# Side-chain swaps in a nanobody against a CRM domain-containing protein

The starting design is a nanobody modelled against a helical patch and an adjoining loop of a CRM domain-containing protein from Gammaproteobacteria. Every structure and outcome here is a computational prediction, and none comes from an experiment.

Target: MAISNEQRKAYRAIGHQLNPIVTIASNGLTEGVIEELNRALDDHELIKIKVSVGDRELKKEVIAEVLKISKAELVQQIGNTALLIRRNPKAKPNLSNLKRL

Starting nanobody: QVQLVESGGGLVQAGGSLTLSCVASGRTDSIYGMGWFRQAPGKEREFVAAILWASGITNYADSVKGRFTISRDDAKNTVYLQMNSLKPEETAVYYCAASTAVTRYDIESNYDYWGQGTQVTVSS

This is the structural model for those sequences.
């Protein structure tokens, strides 16, 4: 389900404090990176990734493929950084970037 | 392992059309992109078209844009290359290729699996 503008603003506020936890570099989007991405989304729900593939068109293609494969939604993209959300009802509060409080 | 089998090659008149097929088998869940390359006699193998499996994003060599269309059928693990308005200089062996990563689409070394090729001959 698509996130609302209100949710998007809230996620961006949280995301401002996050460091990238997954990097997609010159080897591109590989099975190993996808596994890492899925674990990060399962645990943290809201994550920041860095896409440093050296080509602007490839970066767009990588991000599009990431969203399709992971079923995450794109909250924000600034340069080589993308903020992704995929909710997990079973995420542990001490790991989720959304279940503080 | 992934196996790729091309089909649909043959002889066609200039201006004609031909559809190539490539069937993938084996560990096809490891494939993130597929493409077509071609090699004319005495020339290096060159990129023709590519498609990303999940998103369906397509890319083409400038020389074939508007005439060739790459597509896929997920249920059959098959990629197609529809070639219209064929020119004699497009006579070549056409190879299907598959990549286990989303990388630059026009670089041969980024493709991990290759078919045996199918001959396309375009007569004047």
């Amino acid at each position: 389900m698509a996130i609302s503008n209100e949710q998007r603003k809230a996620y961006r506020a949280i995301g401002h404090q996050l460091n990238p936890i997954v990097t997609i570099a010159s080897n591109g989007l590989t099975e190993g990176v996808i596994e890492e991405l899925n674990r990060a989304l399962d645990d943290h729900e809201l994550i920041k990734i860095k896409v440093s593939v050296g080509d602007r068109e490839l970066k767009k293609e990588v991000i599009a493929e990431v969203l399709k494969i992971s079923k995450a939604e794109l909250v924000q993209q600034i340069g080589n950084t993308a903020l992704l959300i995929r909710r997990n009802p079973k995420a542990k509060p001490n790991l989720s970037n959304l279940k503080r409080l | 392992q992934v196996q790729l089998v091309e089909s649909g090659g043959g002889l066609v008149q200039a201006g004609g059309s031909l559809t190539l097929s490539c069937v993938a088998s084996g560990r096809t869940d490891s494939i993130y992109g597929m493409g077509w390359f071609r090699q004319a006699p005495g020339k290096e193998r060159e990129f023709v078209a590519a498609i990303l499996w999940a998103s369906g994003i397509t890319n083409y060599a400038d020389s074939v844009k508007g005439r060739f269309t790459i597509s896929r059928d997920d249920a059959k693990n098959t990629v197609y290359l529809q070639m219209n308005s064929l020119k004699p200089e497009e006579t070549a062996v056409y190879y299907c290729a598959a990549s286990t990563a989303v990388t630059r689409y026009d670089i041969e070394s980024n493709y991990d699996y290759w078919g045996q090729g199918t001959q396309v001959t375009v007569s004047s």

Numbering is sequential along each chain. In the binder's CDR1, Tyr32 lies against the target's Thr30, Glu31, Ile34 and Ile69. CDR2 faces the helix carrying target Glu61 and Glu65. In CDR3, Ala101 touches target Thr30, while Val102 pairs its backbone with that of target Leu29.

Each variant is compared with the incumbent, the best design so far. Swaps always change the binder, and the partners named for them belong to the target.

## Tyr32Val

Tyr32 spreads its ring over Thr30, Glu31, Ile34 and Ile69. If this variant were built, would it be expected to outbind the starting design? Probably not; it falls far short. No reliable pose emerges, perhaps because valine is too short to span the patch.

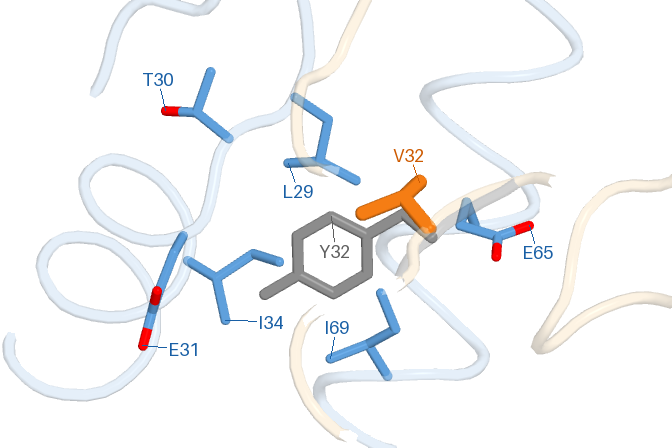
Tyr32Val (old side chain gray, new orange) is overlaid on the earlier pose near target Thr30, Glu31, Ile34 and Ile69 (blue). These views use one predicted model apiece and draw its polar contacts as dashes; the text follows the consensus of the predictions, so the two can differ.

## Tyr32Thr

Threonine now replaces the same ring. Will the target be held less tightly in the model? Yes, far less, and the binder's placement becomes uncertain. Threonine is shaped like valine, so its hydroxyl apparently cannot make up for the lost reach.

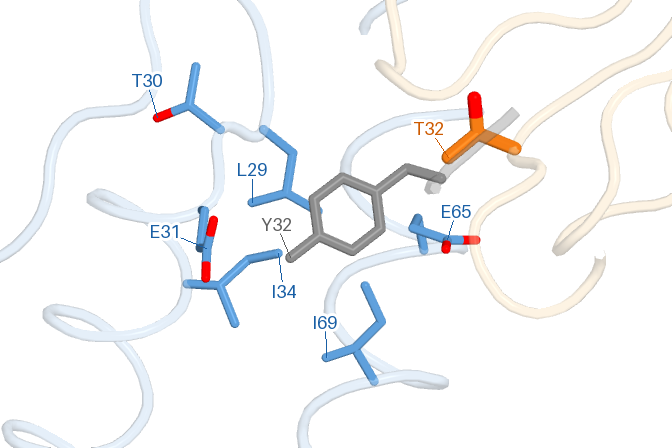
Tyr32Thr is shown with target Thr30, Glu31, Ile34 and Ile69.

## Ala101Pro

Ala101 rests on Thr30. What does proline here do to predicted binding? It impairs it severely, leaving no dependable pose. Proline restricts the backbone and may disturb the pairing of neighbouring Val102 with target Leu29.

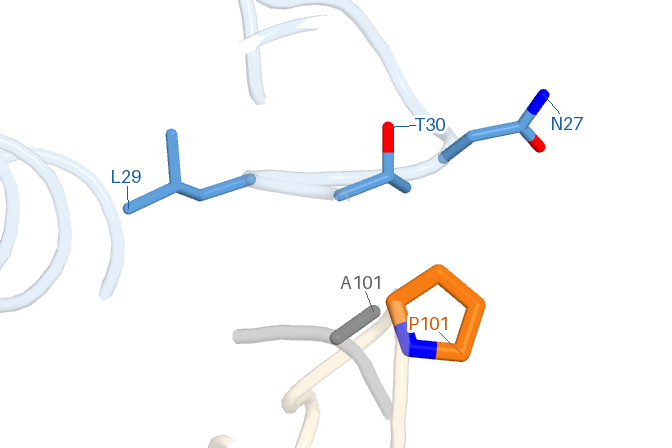
Ala101Pro is overlaid on the earlier pose beside target Asn27, Leu29 and Thr30.

## Tyr32Arg

Arginine takes the place of the ring covering Thr30, Glu31, Ile34 and Ile69. Should this variant beat the incumbent in predicted binding? Most likely, yes, and it becomes the new incumbent.

Arg32 keeps only the Ile34 contact, and binder Ala54 stops packing on Glu65, so contacts alone do not explain the gain. A long, positive side chain may suit this glutamate-rich surface.

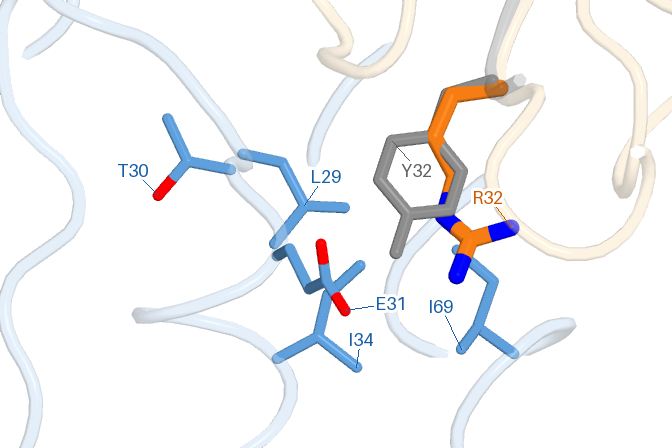
Tyr32Arg is shown with target Thr30, Glu31, Ile34 and Ile69.

## Arg27Tyr

In the incumbent, CDR1's Arg27 forms a salt bridge with Glu31. Is the target predicted to be bound less tightly after this swap? No, about equally, and the incumbent stays. Tyr27 makes no lasting contact, which suggests that the bridge contributes little.

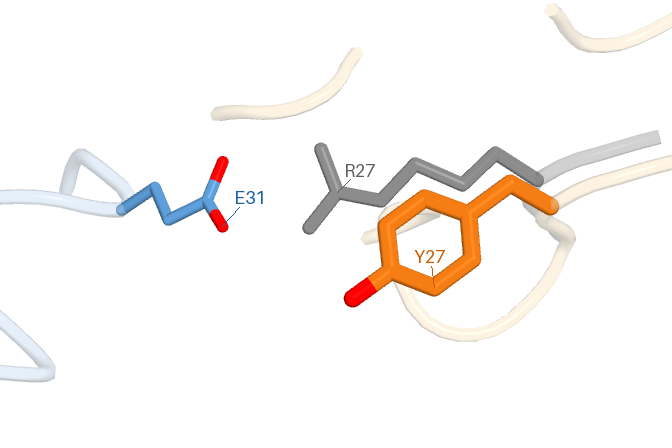
Arg27Tyr is shown with target Glu31.

## Ala54Leu

CDR2's Ala54 touches Ile69. How does leucine affect modelled binding? It weakens it. Leu54 packs on Lys68 and Ile69 and has a backbone hydrogen bond to Glu65, but binder Leu52 loses its packing on Glu65. The extra bulk may shift the loop.

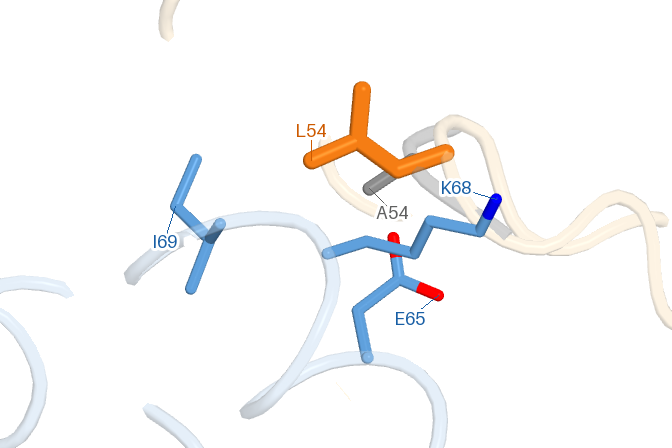
Ala54Leu is shown with target Glu65, Lys68 and Ile69.

## Ser55Val

Ser55 touches Ala64 and hydrogen-bonds to Glu65 through both backbone and side chain. Would a valine variant be expected to surpass the incumbent? Probably not; it trails far behind, with no trustworthy pose. Valine has no hydroxyl to offer the glutamate, a likely cause.

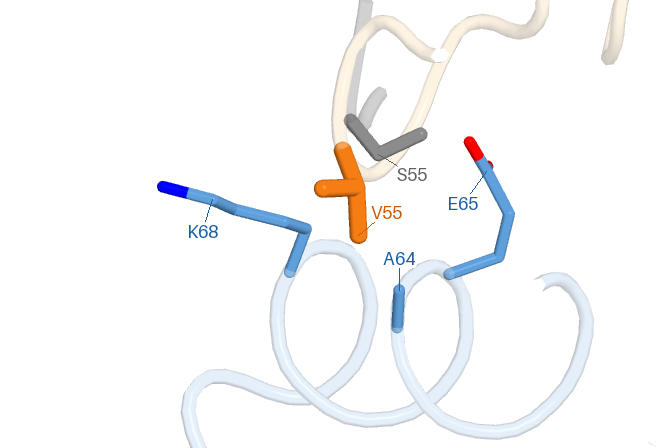
Ser55Val is overlaid on the earlier pose near target Ala64, Glu65 and Lys68.

## Leu52Asn

CDR2's Leu52 lies across Glu61 and Glu65. Will asparagine loosen the predicted hold on the target? Yes, it does.

Asn52 hydrogen-bonds to Glu61. Elsewhere, binder Arg32 gains a salt bridge to Glu65, Thr100 meets Glu31 and Val102 meets Glu61. However, Ser55 loses its hydrogen bonds to Glu65 and Ile57 leaves Glu61. The new contacts seem a poor trade for CDR2's original fit.

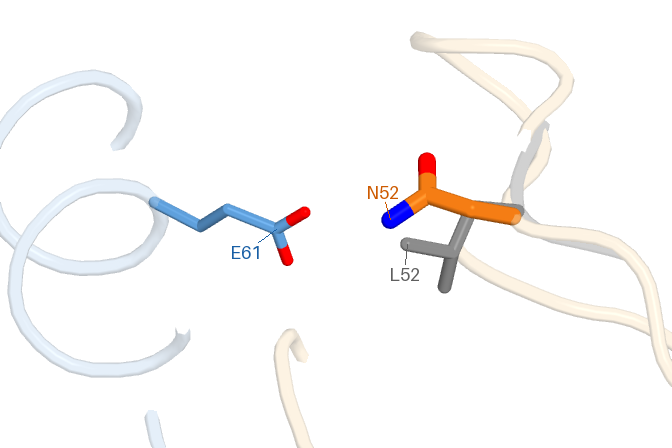
Leu52Asn is shown near target Glu61, with the old binder overlaid on the new pose.

## Leu52Ile

An isomer now replaces the leucine spanning Glu61 and Glu65. What happens to computed binding? It drops sharply.

Ile52 touches only Glu61. Arg32, Thr100 and Val102 gain the same contacts as with asparagine, while Ser55 loses its hydrogen bonds to Glu65 and Asn59 its bond to Glu61. Branching next to the backbone may unseat the loop.

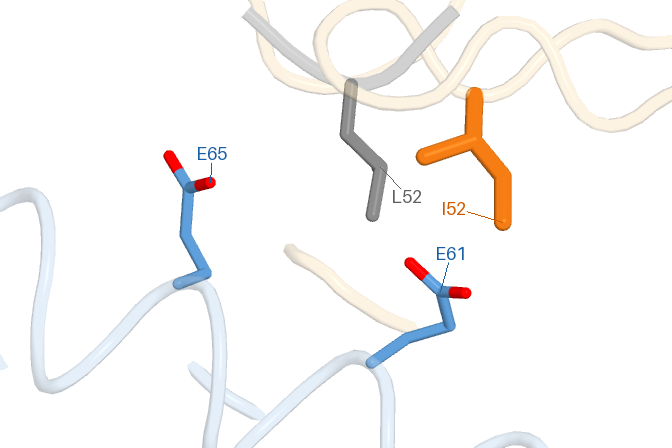
Leu52Ile is shown with target Glu61 and Glu65.

## Arg32Lys

Arg32 packs on Ile34. Would lysine be predicted to do better? Probably not; it falls short. Lys32 also touches Ile34, and binder Ala54 regains Glu65, so the contacts leave the loss unexplained. Arginine's longer reach or flat guanidinium group may matter beyond its charge.

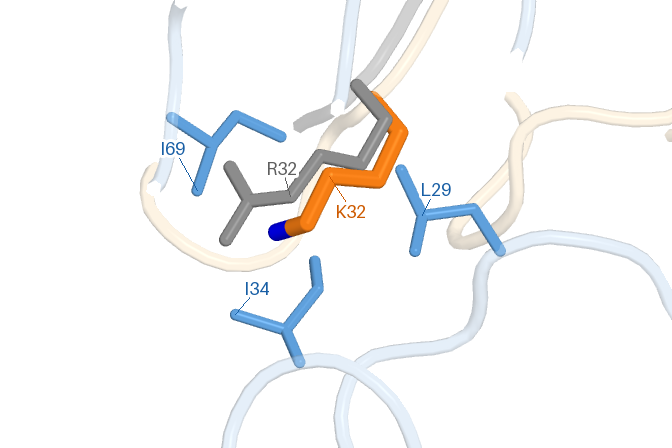
Arg32Lys is shown with target Leu29, Ile34 and Ile69.

## Asn59Tyr

Asn59, in CDR2, hydrogen-bonds to Glu61. Is the modelled grip weaker with tyrosine? Yes, much weaker, and no convincing pose remains. The ring is probably too large to reproduce the short amide's bond.

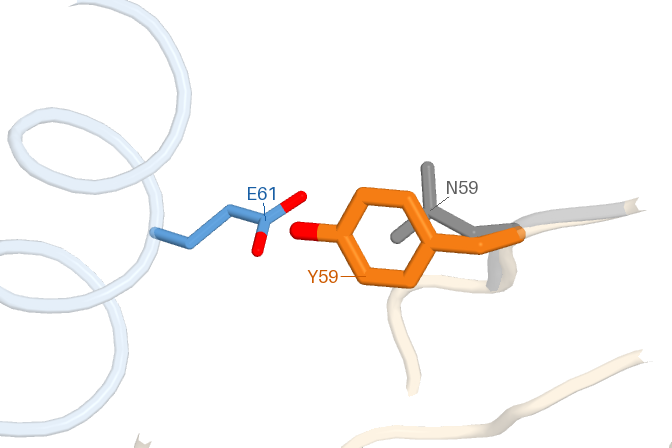
Asn59Tyr is overlaid on the earlier pose beside target Glu61.

## Ala101Arg

Ala101 still sits against Thr30. What does arginine do to predicted binding? It enhances it, and this variant takes over as incumbent, carrying Arg32 and Arg101. The new residue also packs on Thr30 and forms no steady salt bridge. Longer-range attraction to the acidic patch is a possible reason.

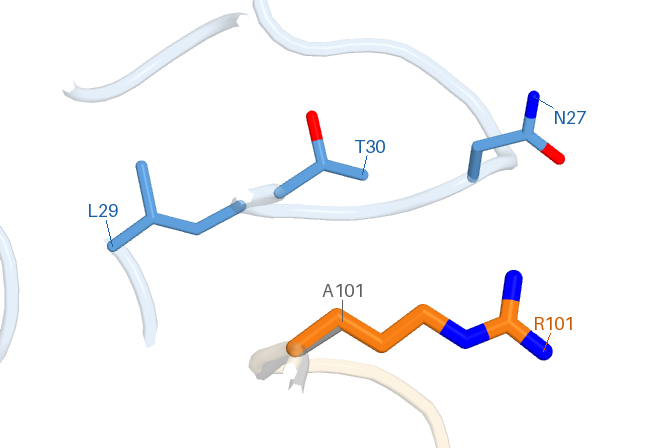
Ala101Arg is shown with target Asn27, Leu29 and Thr30.

## Asp112His

Asp112, in CDR3, has no lasting contact with the target. Would histidine be expected to improve on the incumbent? Probably not; it ranks far below, without a reliable pose. Interface contacts cannot explain this, though the aspartate may help shape CDR3.

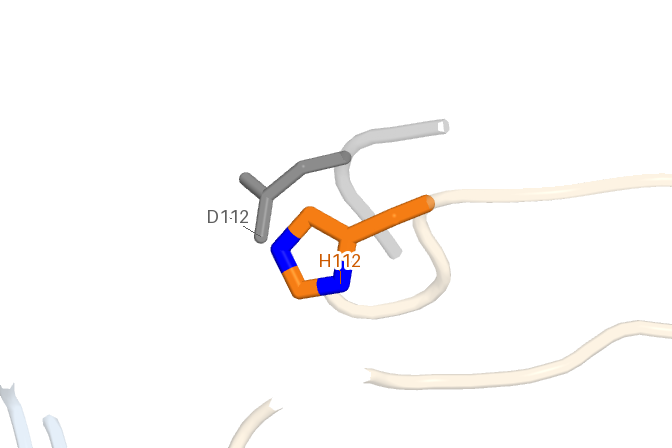
Asp112His is shown with no target residue close enough to draw.

## Leu52Arg

This swap puts a positive charge where Leu52 touches Glu61 and Glu65. Will predicted binding be less tight? Yes, by a wide margin. Arg52 packs on both and forms a salt bridge with Glu61, but binder Asn59 loses its bond to that glutamate. The longer side chain may displace it.

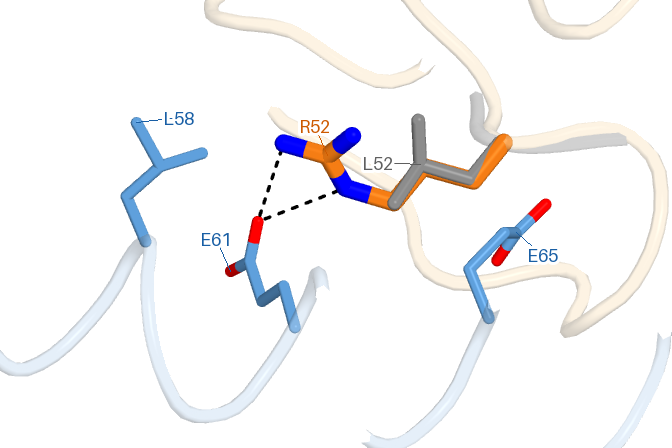
Leu52Arg is shown with target Leu58, Glu61 and Glu65.

## Arg101Gln

Arg101 rests on Thr30. How does glutamine change modelled binding? It damages it badly, and the pose becomes uncertain. Losing the charge may contribute, but neutral alanine did support a pose, so that is unlikely to be the whole explanation.

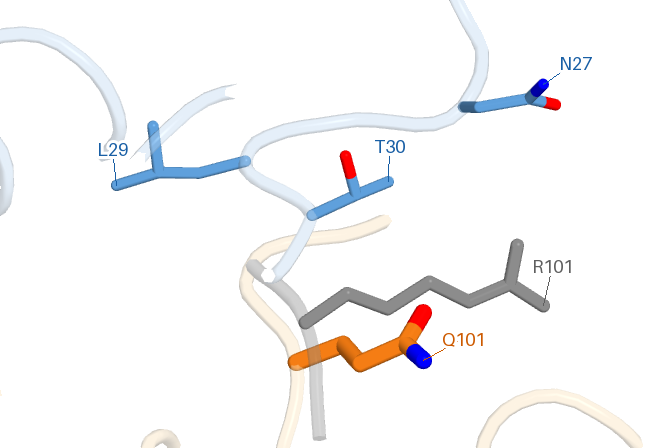
Arg101Gln is shown with target Asn27, Leu29 and Thr30.

## Arg101Tyr

A ring now replaces the arginine on Thr30. Is this variant expected to outbind the incumbent? Probably not; it is far weaker. Tyr101 still touches Thr30, but binder Val102 loses target Val62. The rigid, uncharged ring may nudge its neighbour out of place.

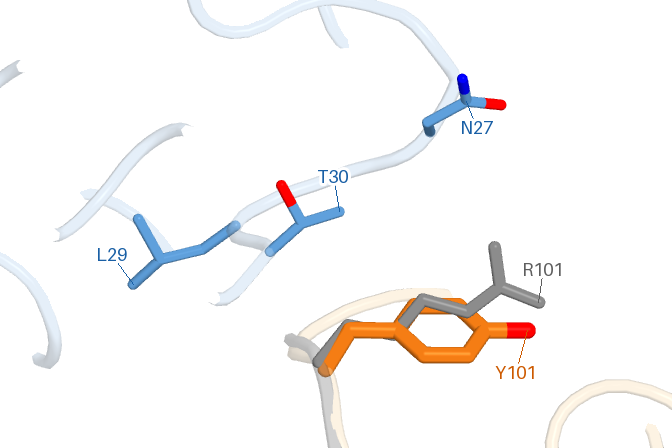
Arg101Tyr is shown with target Asn27, Leu29 and Thr30.

## Leu52Met

Flexible methionine replaces the leucine on Glu61 and Glu65. Does the computed hold slacken? Yes, greatly. Met52 keeps both contacts, yet Asn59 again loses Glu61. Every replacement here costs a neighbour its hydrogen bonding, suggesting that leucine's particular shape positions CDR2.

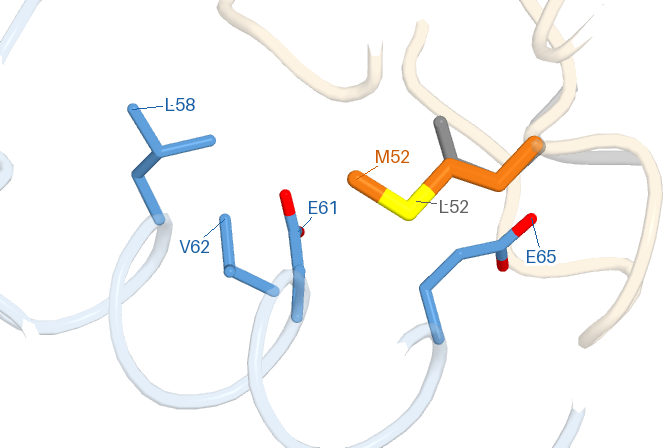
Leu52Met is shown with target Leu58, Glu61, Val62 and Glu65.

## Ser55Ala

Ser55 touches Ala64 and hydrogen-bonds to Glu65. What does removing its hydroxyl do to predicted binding? It impairs it heavily.

Ala55 keeps the backbone bond and packs on Ala64 and Glu65, but the side-chain bond is gone and binder Leu52 slips off Glu65. Since small alanine and bulkier valine both fare poorly, the hydroxyl itself seems important.

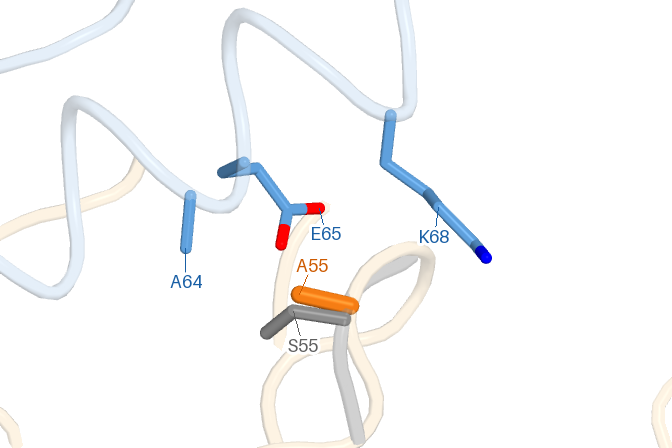
Ser55Ala is shown with target Ala64, Glu65 and Lys68.

## Gly33Arg

CDR1's Gly33 makes no steady contact with the target. Would an arginine variant be predicted to beat the incumbent? Most likely, yes, and the swap is kept.

Arg33 forms a salt bridge with Glu61. Binder Ala54 now packs on Glu65 and Val102 on Glu61, while Arg32 leaves Ile34. Unlike Arg52, this arginine reaches Glu61 with Asn59's bond intact, which may be why it helps.

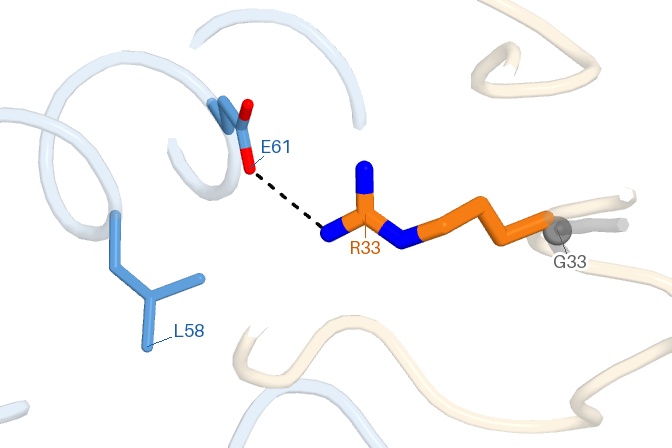
Gly33Arg is shown with target Leu58 and Glu61.

## What this target wants

The best design carries Tyr32Arg/Gly33Arg/Ala101Arg. Its predicted binding is far better than the start's, and its interface is modelled with confidence.

Final nanobody: QVQLVESGGGLVQAGGSLTLSCVASGRTDSIRRMGWFRQAPGKEREFVAAILWASGITNYADSVKGRFTISRDDAKNTVYLQMNSLKPEETAVYYCAASTRVTRYDIESNYDYWGQGTQVTVSS

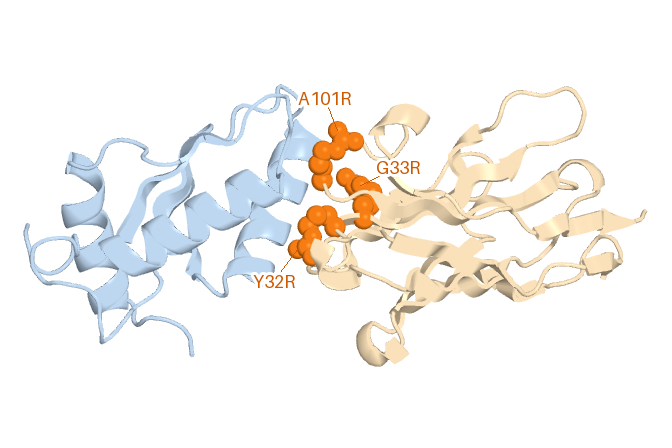
The final complex shows the target in pale blue, the binder in pale orange and the changed side chains as orange spheres.

The predictions favor arginine at selected binder positions around this acidic patch. Arg33 pairs with target Glu61, Arg32 ends up against Ile69, and Arg101 rests on Thr30. Position 32 disfavors short branched residues, and even lysine falls short of arginine. At 101, proline, glutamine and tyrosine all fare poorly.

In CDR2, the models favor keeping the original fit to target Glu61 and Glu65: leucine at 52, a small residue at 54, serine's hydroxyl at 55 and asparagine's amide at 59. Binder Ile57 packs on Glu61 and Val102 pairs with Leu29's backbone, though neither was varied. Asp112 appears worth keeping despite lying off the interface, whereas Arg27's salt bridge seems dispensable.

Above all, the predictions argue against gaining a contact, even a salt bridge, at the cost of the hydrogen bonds that Ser55 and Asn59 make to the target's glutamates.